Q: How does a binder grip a surface where greasy side chains and exposed backbone lie among positively charged arginines? That is the problem at this site on a head-tail adaptor protein from Pseudomonadota, and the binder is a nanobody.

The target sequence, possibly one domain of the protein, is: MGGHIDGVFSSPPVTVKANEGGGYDDEGVWVPGTPIEETYTATIQPLTDREIDNIMRAGVRLLDPRRVYINSGDLEKLRLVSDVEFLGQRWLIIRSDIRPWRTYAKIIVSRYDSQPKPASPPDPQP

The starting nanobody is: QVQLVESGGGLVQPGRSLRLSCAASGYTFGIPYMAWYRQAPGKQRELVASILNNGYAVYADSVKGRFTISRDNGKNTVYLQMNSLKPEDTAVYYCNVNLGLYWGQGTQVTVSS

Co-folded model of the target and the binder:
């Protein structure tokens, strides 16, 4: 069970898992990272209609989008992942503003079914 | 802290190709959204193409089939391959990351017939 944040909505725990995360080495080859898992207390809110319109104009298809505020825990781990888990679902991060020095993160997410996960790229093309 | 360095613009004849690049520094991993916008003189800035961390890309109707956006997550770099260029593609092209949070300074593309 996650902690509580003041809000109108149920605040389930938000989990970051980076089992596929890691880094590209100097040759551009994906190197698997160490498995990490962090669970955060968060405030989760729906987006306004204006926010949704702006994001769709930026070329992003949305499914059940949410704004997620996190102001505790190891916020650097949020930079290691492209998605988060809550409410039994996987959510793609589409915008992130992560400021660990201010104990502050705000992310916008869309439920995973709206976006396919890419295969690792074979080569970048100039 | 985050810097965007654009390159690849220039003057070309119609029908030719250019490849734009935008490298983001100050990120370690996980740029969710990268995009190219353009602004012609007297016009509003418009989305050209966008690409999410998972590779899903969207294009403006005016460039579909001619332009290709791609990204190299290892280099935090987004590319725009622009084929079959037309005079109406003349604009300053801007790199954008993180849904408007960071913008590049722009690179001029001029297609002269």
């Amino acid at each position: 069970m996650g902690g509580h944040i003041d809000g109108v909505f149920s605040s389930p725990p938000v989990t970051v898992k980076a089992n596929e995360g890691g880094g590209y080495d100097d040759e551009g080859v994906w190197v698997p990272g160490t498995p990490i898992e962090e669970t955060y207390t968060a405030t989760i809110q729906p987006l306004t209609d204006r926010e949704i319109d702006n994001i769709m104009r930026a070329g992003v298809r949305l499914l059940d989008p949410r704004r997620v505020y996190i102001n505790s825990g190891d916020l650097e781990k949020l930079r290691l992942v492209s998605d988060v888990e809550f409410l039994g679902q996987r959510w793609l991060i589409i915008r992130s503003d992560i400021r660990p020095w201010r104990t502050y993160a705000k992310i916008i997410v869309s439920r995973y079914d709206s976006q396919p996960k890419p295969a690792s790229p074979p080569d970048p093309q100039p | 802290q985050v810097q965007l360095v654009e390159s690849g613009g220039g003057l070309v004849q119609p029908g030719r190709s250019l490849r734009l690049s935008c490298a983001a520094s100050g990120y370690t991993f996980g740029i969710p959204y990268m995009a190219w916008y353009r602004q012609a003189p007297g016009k509003q800035r418009e989305l050209v193409a966008s690409i999410l961390n998972n590779g899903y890309a969207v294009y403006a109707d005016s460039v579909k089939g001619r332009f290709t956006i791609s990204r190299d997550n290892g280099k935090n770099t987004v590319y725009l391959q622009m084929n079959s260029l037309k005079p109406e593609d003349t604009a300053v092209y801007y790199c954008n990351v993180n849904l408007g949070l960071y913008w590049g300074q722009g690179t001029q593309v001029t297609v002269s017939s």

A: Each replacement has to be weighed for shape, hydrogen bonding and charge. All structures and binding effects here are predictions and may be mistaken. Numbering runs sequentially along each chain, without an antibody scheme.

Q: The first mutant is V58->N/L101->R. Binder V58, in CDR2, rests on target G59, while L101, in CDR3, grazes target R95 and S96. Is binding preserved?

A: Preserved and improved, the predictions say. N58 still rests on G59, and R101 sits near target R95 and R99. Like charges should repel, so these contacts don't explain the gain. Both replacements enter the best design so far, which is always the basis and comparison for the next mutant.

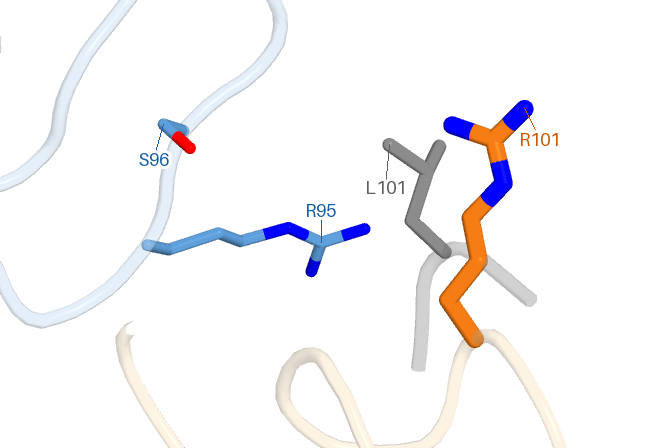
L101->R beside target R95 and S96, with the old side chain gray, the new one orange and target residues blue. Each close-up shows one of several predicted models, with close polar atoms joined by dashes; the text goes by what most predictions agree on, which may be fewer bonds.

Q: Binder F29, in CDR1, lies against target R79 and L80. How does F29->D affect the thermodynamic favourability of binding?

A: It is predicted to fall sharply. D29 only brushes R79, and the nanobody shifts position. A negative charge apparently cannot substitute for the ring's broad surface, even beside an arginine.

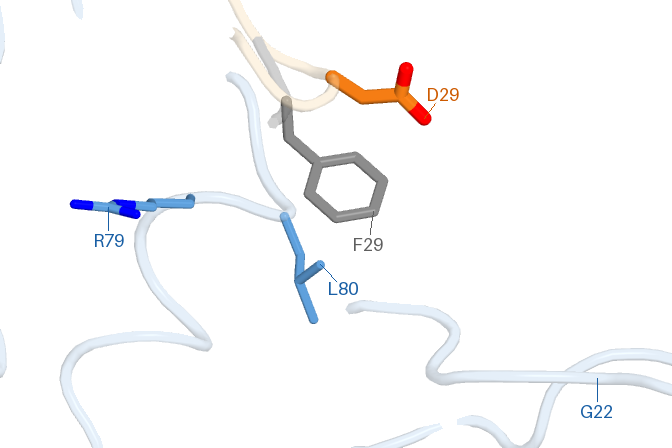
F29->D with target G22, R79 and L80.

Q: In CDR2, L52 nestles against target V60, L92 and I94, and binder G55 grazes target P121. Does L52->R/G55->T improve recognition?

A: No, predicted recognition is far worse, and no reliable bound arrangement emerges. Forcing a charge into a hydrophobic patch is a plausible cause, though the threonine may contribute.

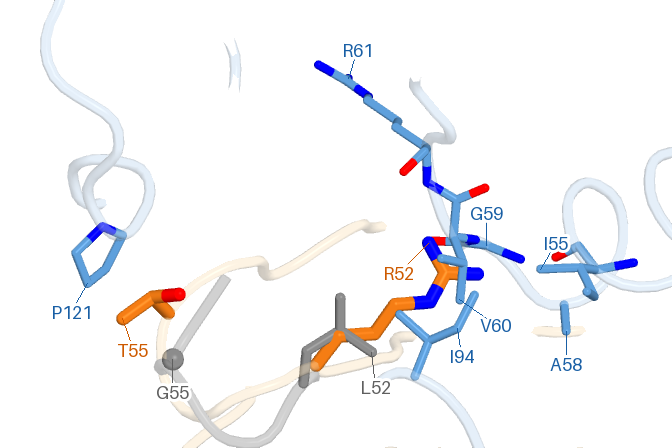
L52->R/G55->T laid onto the earlier design's pose, with target residues including V60, I94 and P121.

Q: Binder G30, in CDR1, lightly touches target R79, as Y56, in CDR2, does target R61. Is binding preserved in G30->N/Y56->S?

A: It is predicted to improve, and both replacements are kept. N30 skims target R79 through S82, while S56 has no lasting contact. Wider coverage may help, but such light contacts don't settle which replacement matters.

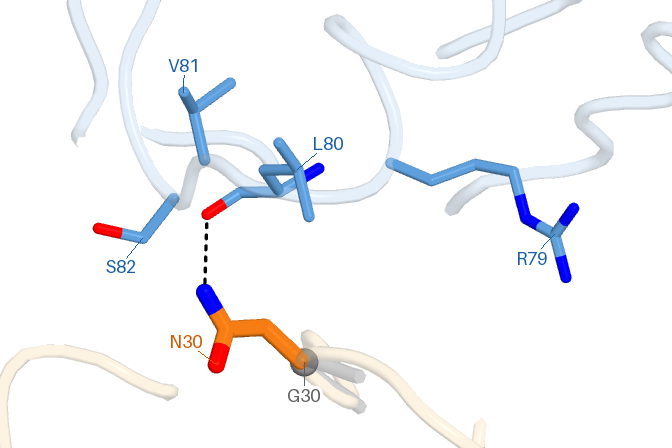
G30->N with target R79, L80, V81 and S82.

Q: P32, in CDR1, sits on the target strand at I93, I94 and R95, and N53, in CDR2, meets target S82. What does P32->T/N53->L do to the favourability of binding?

A: The computed favourability drops steeply. T32 touches I93 and hydrogen-bonds to the I94 backbone, L53 still meets S82, and the backbone of binder T28 gains a hydrogen bond to target R79. The new bonds may not repay the loss of proline's fit and rigidity.

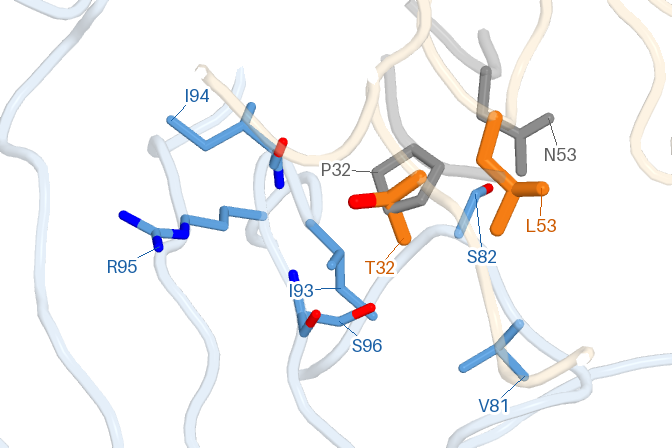
P32->T/N53->L with target V81, S82 and I93 through S96.

Q: Does P32->I alone, at that same contact with target I93, I94 and R95, improve recognition?

A: No, modelled recognition worsens. I32 reaches I93 and I94 but not R95. The T28 bond appears again, but binder F29, L52 and N53 lose their hold on target R79, I94 and S82, respectively. This suggests proline shapes the loop so that other residues can settle.

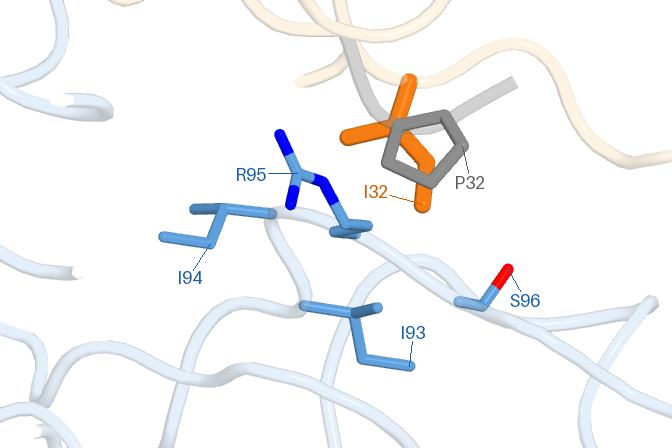
P32->I with target I93, I94, R95 and S96.

Q: Binder N30 skims target R79 through S82, and binder N58 now hydrogen-bonds to the backbone of target G59 while resting on it. Does binding hold up in the reversion N30->G/N58->V?

A: No, it is predicted to weaken. G30 grazes only R79, and V58 touches G59 without the hydrogen bond. Either loss could be responsible.

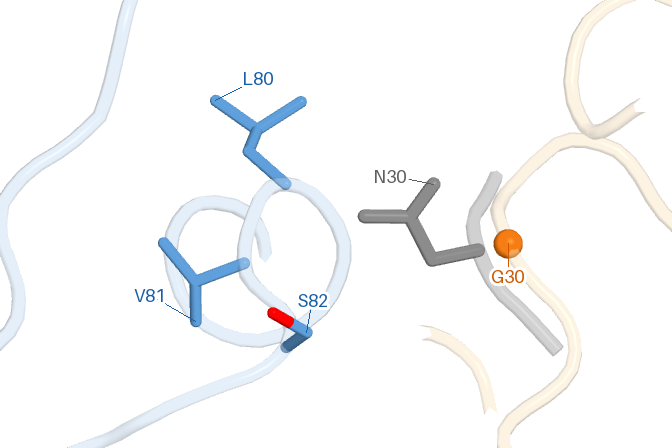
N30->G with target L80, V81 and S82.

Q: With binder L52 against target V60, L92 and I94, and binder N58 bonded to target G59, how does L52->I/N58->A affect the favourability of binding?

A: It goes down in the predictions. I52 keeps only L92, and the alanine touches G59 without bonding. Isoleucine branches closer to the backbone than leucine and may fit this patch poorly, although the missing bond could also matter.

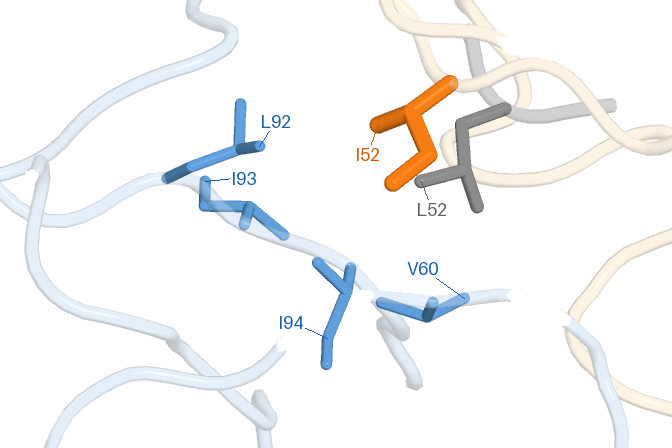
L52->I with target V60, L92, I93 and I94.

Q: Binder N30 makes only light contacts, while N98, in CDR3, hydrogen-bonds to the backbone of target S96. Does N30->W/N98->Y confer better recognition?

A: No, it is predicted to be much poorer. W30 lies against target V81, S82 and I93 and bonds to the V81 backbone. But Y98 merely brushes target R95, and binder R101 loses its packing and salt bridge with target D97. The CDR3 losses seem to outweigh tryptophan's added contacts.

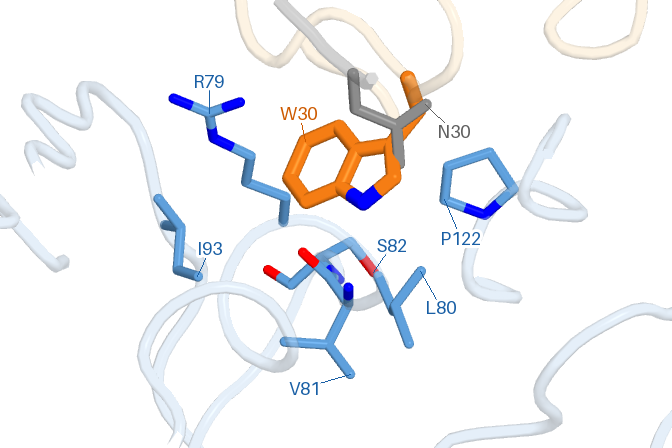
N30->W with target R79 through S82, I93 and P122.

Q: N98->D alone changes the binder residue bonded to target S96. Is binding preserved?

A: Preserved and improved, by prediction, so D98 joins the best design so far. It forms a salt bridge and a backbone hydrogen bond with target R95. Binder R101 loses its bridge to target D97 but also leaves the like charge of target R99. Pairing a compact acid with R95 probably drives the gain.

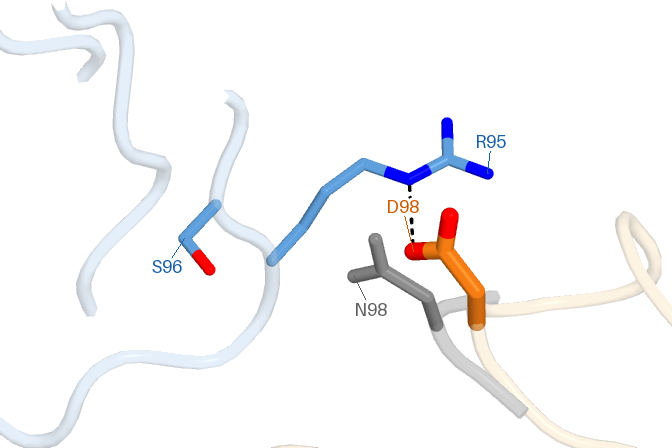
N98->D with target R95 and S96.

Q: Binder D98 now pairs with target R95, and binder N30 still skims target R79 through S82. How does the favourability of binding respond to N30->S/D98->Y?

A: A large fall is predicted. S30 has no stable contact, Y98 just grazes target S96, the nanobody shifts, and its L52 leaves target V60. Both mutants carrying Y98 fare badly, which suggests a bulky neutral ring is unsuitable, though neither isolates it.

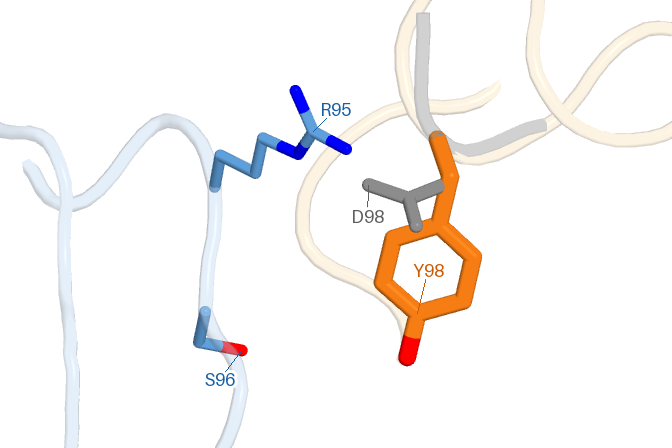
D98->Y with target R95 and S96.

Q: L52->I/N58->S revisits the binder leucine on target V60, L92 and I94 and the asparagine bonded to target G59. Does recognition improve?

A: No, computed recognition worsens. S58 keeps the G59 hydrogen bond, yet I52 again reaches only L92. That strengthens the inference that leucine's shape matters.

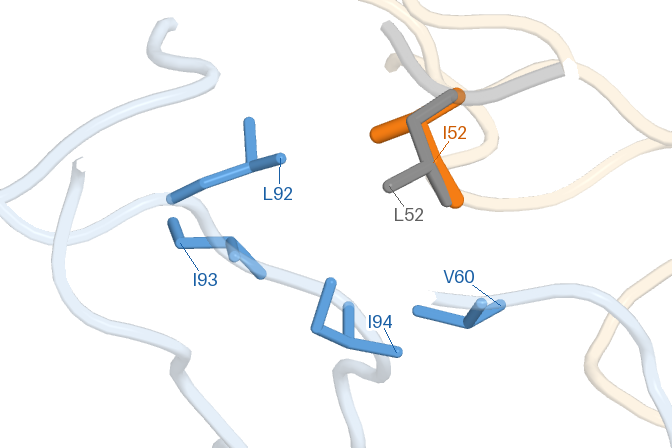
L52->I beside target V60 and L92 through I94.

Q: Y33, in CDR1, hydrogen-bonds to the backbone of target A58 and leans on A58 and V60. Binder A57 has no steady partner. Is binding preserved in Y33->H/A57->G?

A: No, it is expected to be reduced. H33 keeps the bond but loses the packing, while binder S50 gains a bond to the target A58 backbone. The smaller ring probably covers too little, and glycine may also loosen CDR2.

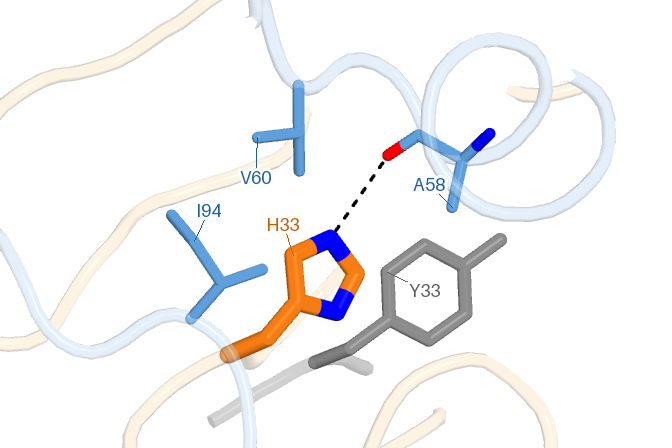
Y33->H with target A58, V60 and I94.

Q: Binder N54, in CDR2, touches target L92, and binder L99, in CDR3, lies along target R95. How does N54->M/L99->R affect the favourability of binding?

A: It drops greatly in the predictions, leaving no trustworthy placement from which to read contacts. An arginine beside R95 might be repelled, but the methionine's share is unknown.

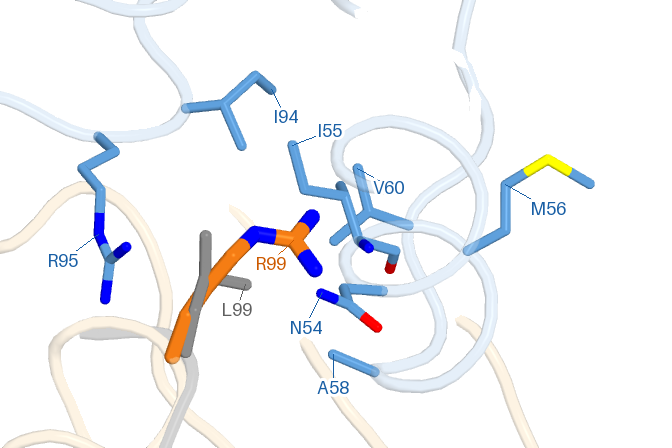
L99->R laid onto the earlier design's pose, with target residues including I55, I94 and R95.

Q: Binder F29 rests on target R79, and binder L99 on target R95. Does F29->Q/L99->Y give better recognition?

A: No, predicted recognition is much worse, and the nanobody finds no convincing position. Glutamine may lack the surface that R79 needs, as aspartate seems to, and tyrosine may be too large for the leucine's place.

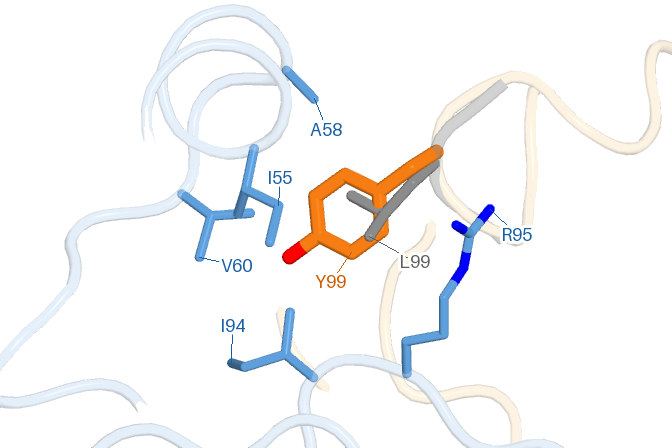
L99->Y laid onto the earlier design's pose, with target I55, A58, V60, I94 and R95.

Q: N30->L/L52->T alters the binder's light touch on target R79 through S82 and its contact with target V60, L92 and I94. Is binding maintained?

A: No, modelled binding is reduced. L30 settles on V81 and S82 and makes a backbone-to-backbone hydrogen bond with R79, but T52 holds only L92. Lost coverage of the hydrophobic patch is again the likely cost.

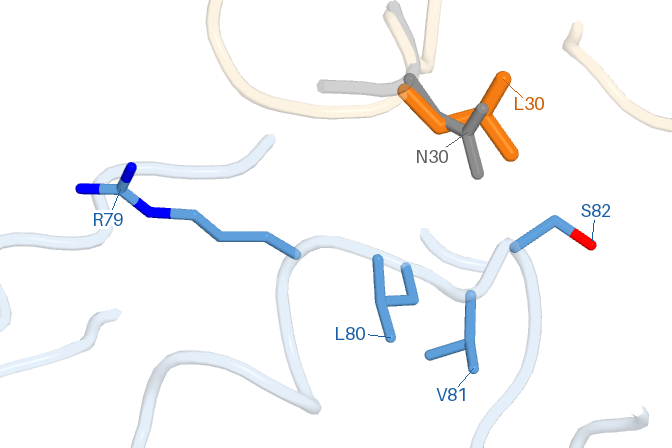
N30->L with target R79, L80, V81 and S82.

Q: In CDR1, T28 grazes target R79, while Y33 bonds to target A58 and covers it and V60. What happens to the favourability of binding with T28->R/Y33->R?

A: It is computed to go far down. R28 finds no steady partner, R33 keeps its A58 contacts but loses V60, and binder D98 loses its backbone bond to target R95. Poorer packing and extra positive charge near an arginine-rich surface may both hurt.

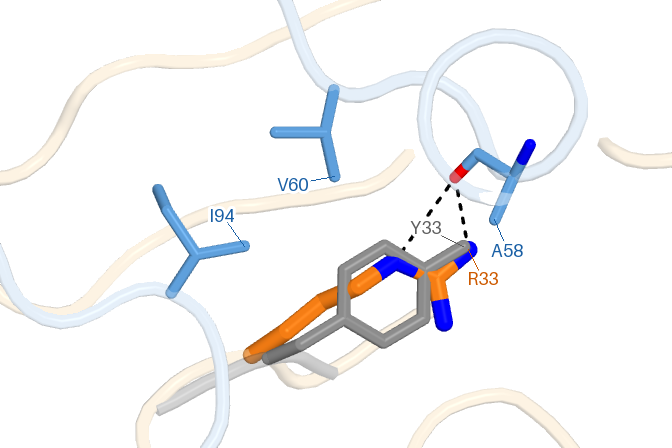
Y33->R with target A58, V60 and I94.

Q: At those same binder positions, facing target R79, A58 and V60, does T28->S/Y33->M improve recognition?

A: No, it is predicted to worsen greatly. S28 hydrogen-bonds to R79, and M33 covers A58 and V60 but lacks the backbone bond. Binder S50 switches its hydrogen bond from target G59 to A58. Taken with histidine and arginine, this suggests position 33 needs both packing and bonding, though each mutant carries a second replacement.

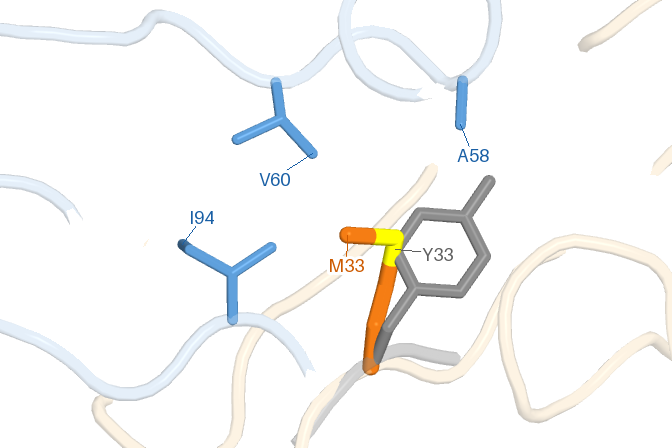
Y33->M with target A58, V60 and I94.

Q: Which design comes out best overall?

A: The one carrying G30->N/Y56->S/V58->N/N98->D/L101->R. It is predicted to bind far better than the starting nanobody, with a confidently modelled interface.

Its sequence is: QVQLVESGGGLVQPGRSLRLSCAASGYTFNIPYMAWYRQAPGKQRELVASILNNGSANYADSVKGRFTISRDNGKNTVYLQMNSLKPEDTAVYYCNVDLGRYWGQGTQVTVSS

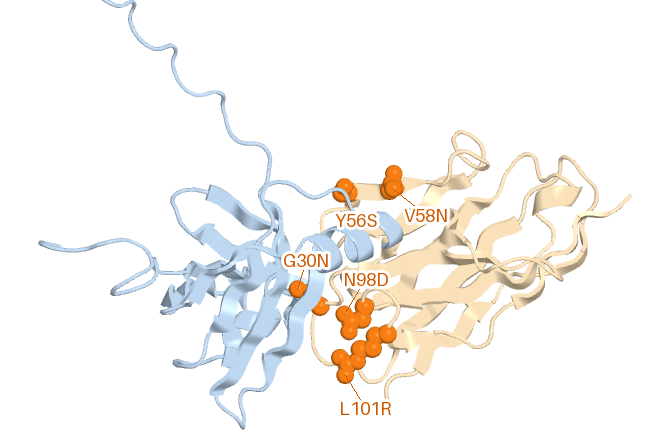
The whole final complex, with the target pale blue, the binder pale orange and side chains that differ from the start as orange spheres.

Q: What does this target want from a binder?

A: The predictions favor close nonpolar packing with well-placed polar partners. For packing, that means an aromatic F29 on target R79, a rigid P32 on target I93 through R95, L52 across target V60, L92 and I94, and L99 along target R95. Binder Y33 both covers target A58 and V60 and bonds to the A58 backbone, while the binder's small polar S50 and N58 bond to the backbone of target G59. An acid at binder position 98, facing R95, is the only gain traced to a single replacement.

They disfavor losing the ring at binder position 29 or the proline at 32. With less certainty, because the replacements come in pairs, they also disfavor isoleucine or threonine at 52, tyrosine at 98 or 99, and arginine at 33, 52 or 99. Extra contacts around binder positions 28 and 30 do not appear to compensate for disturbing this core.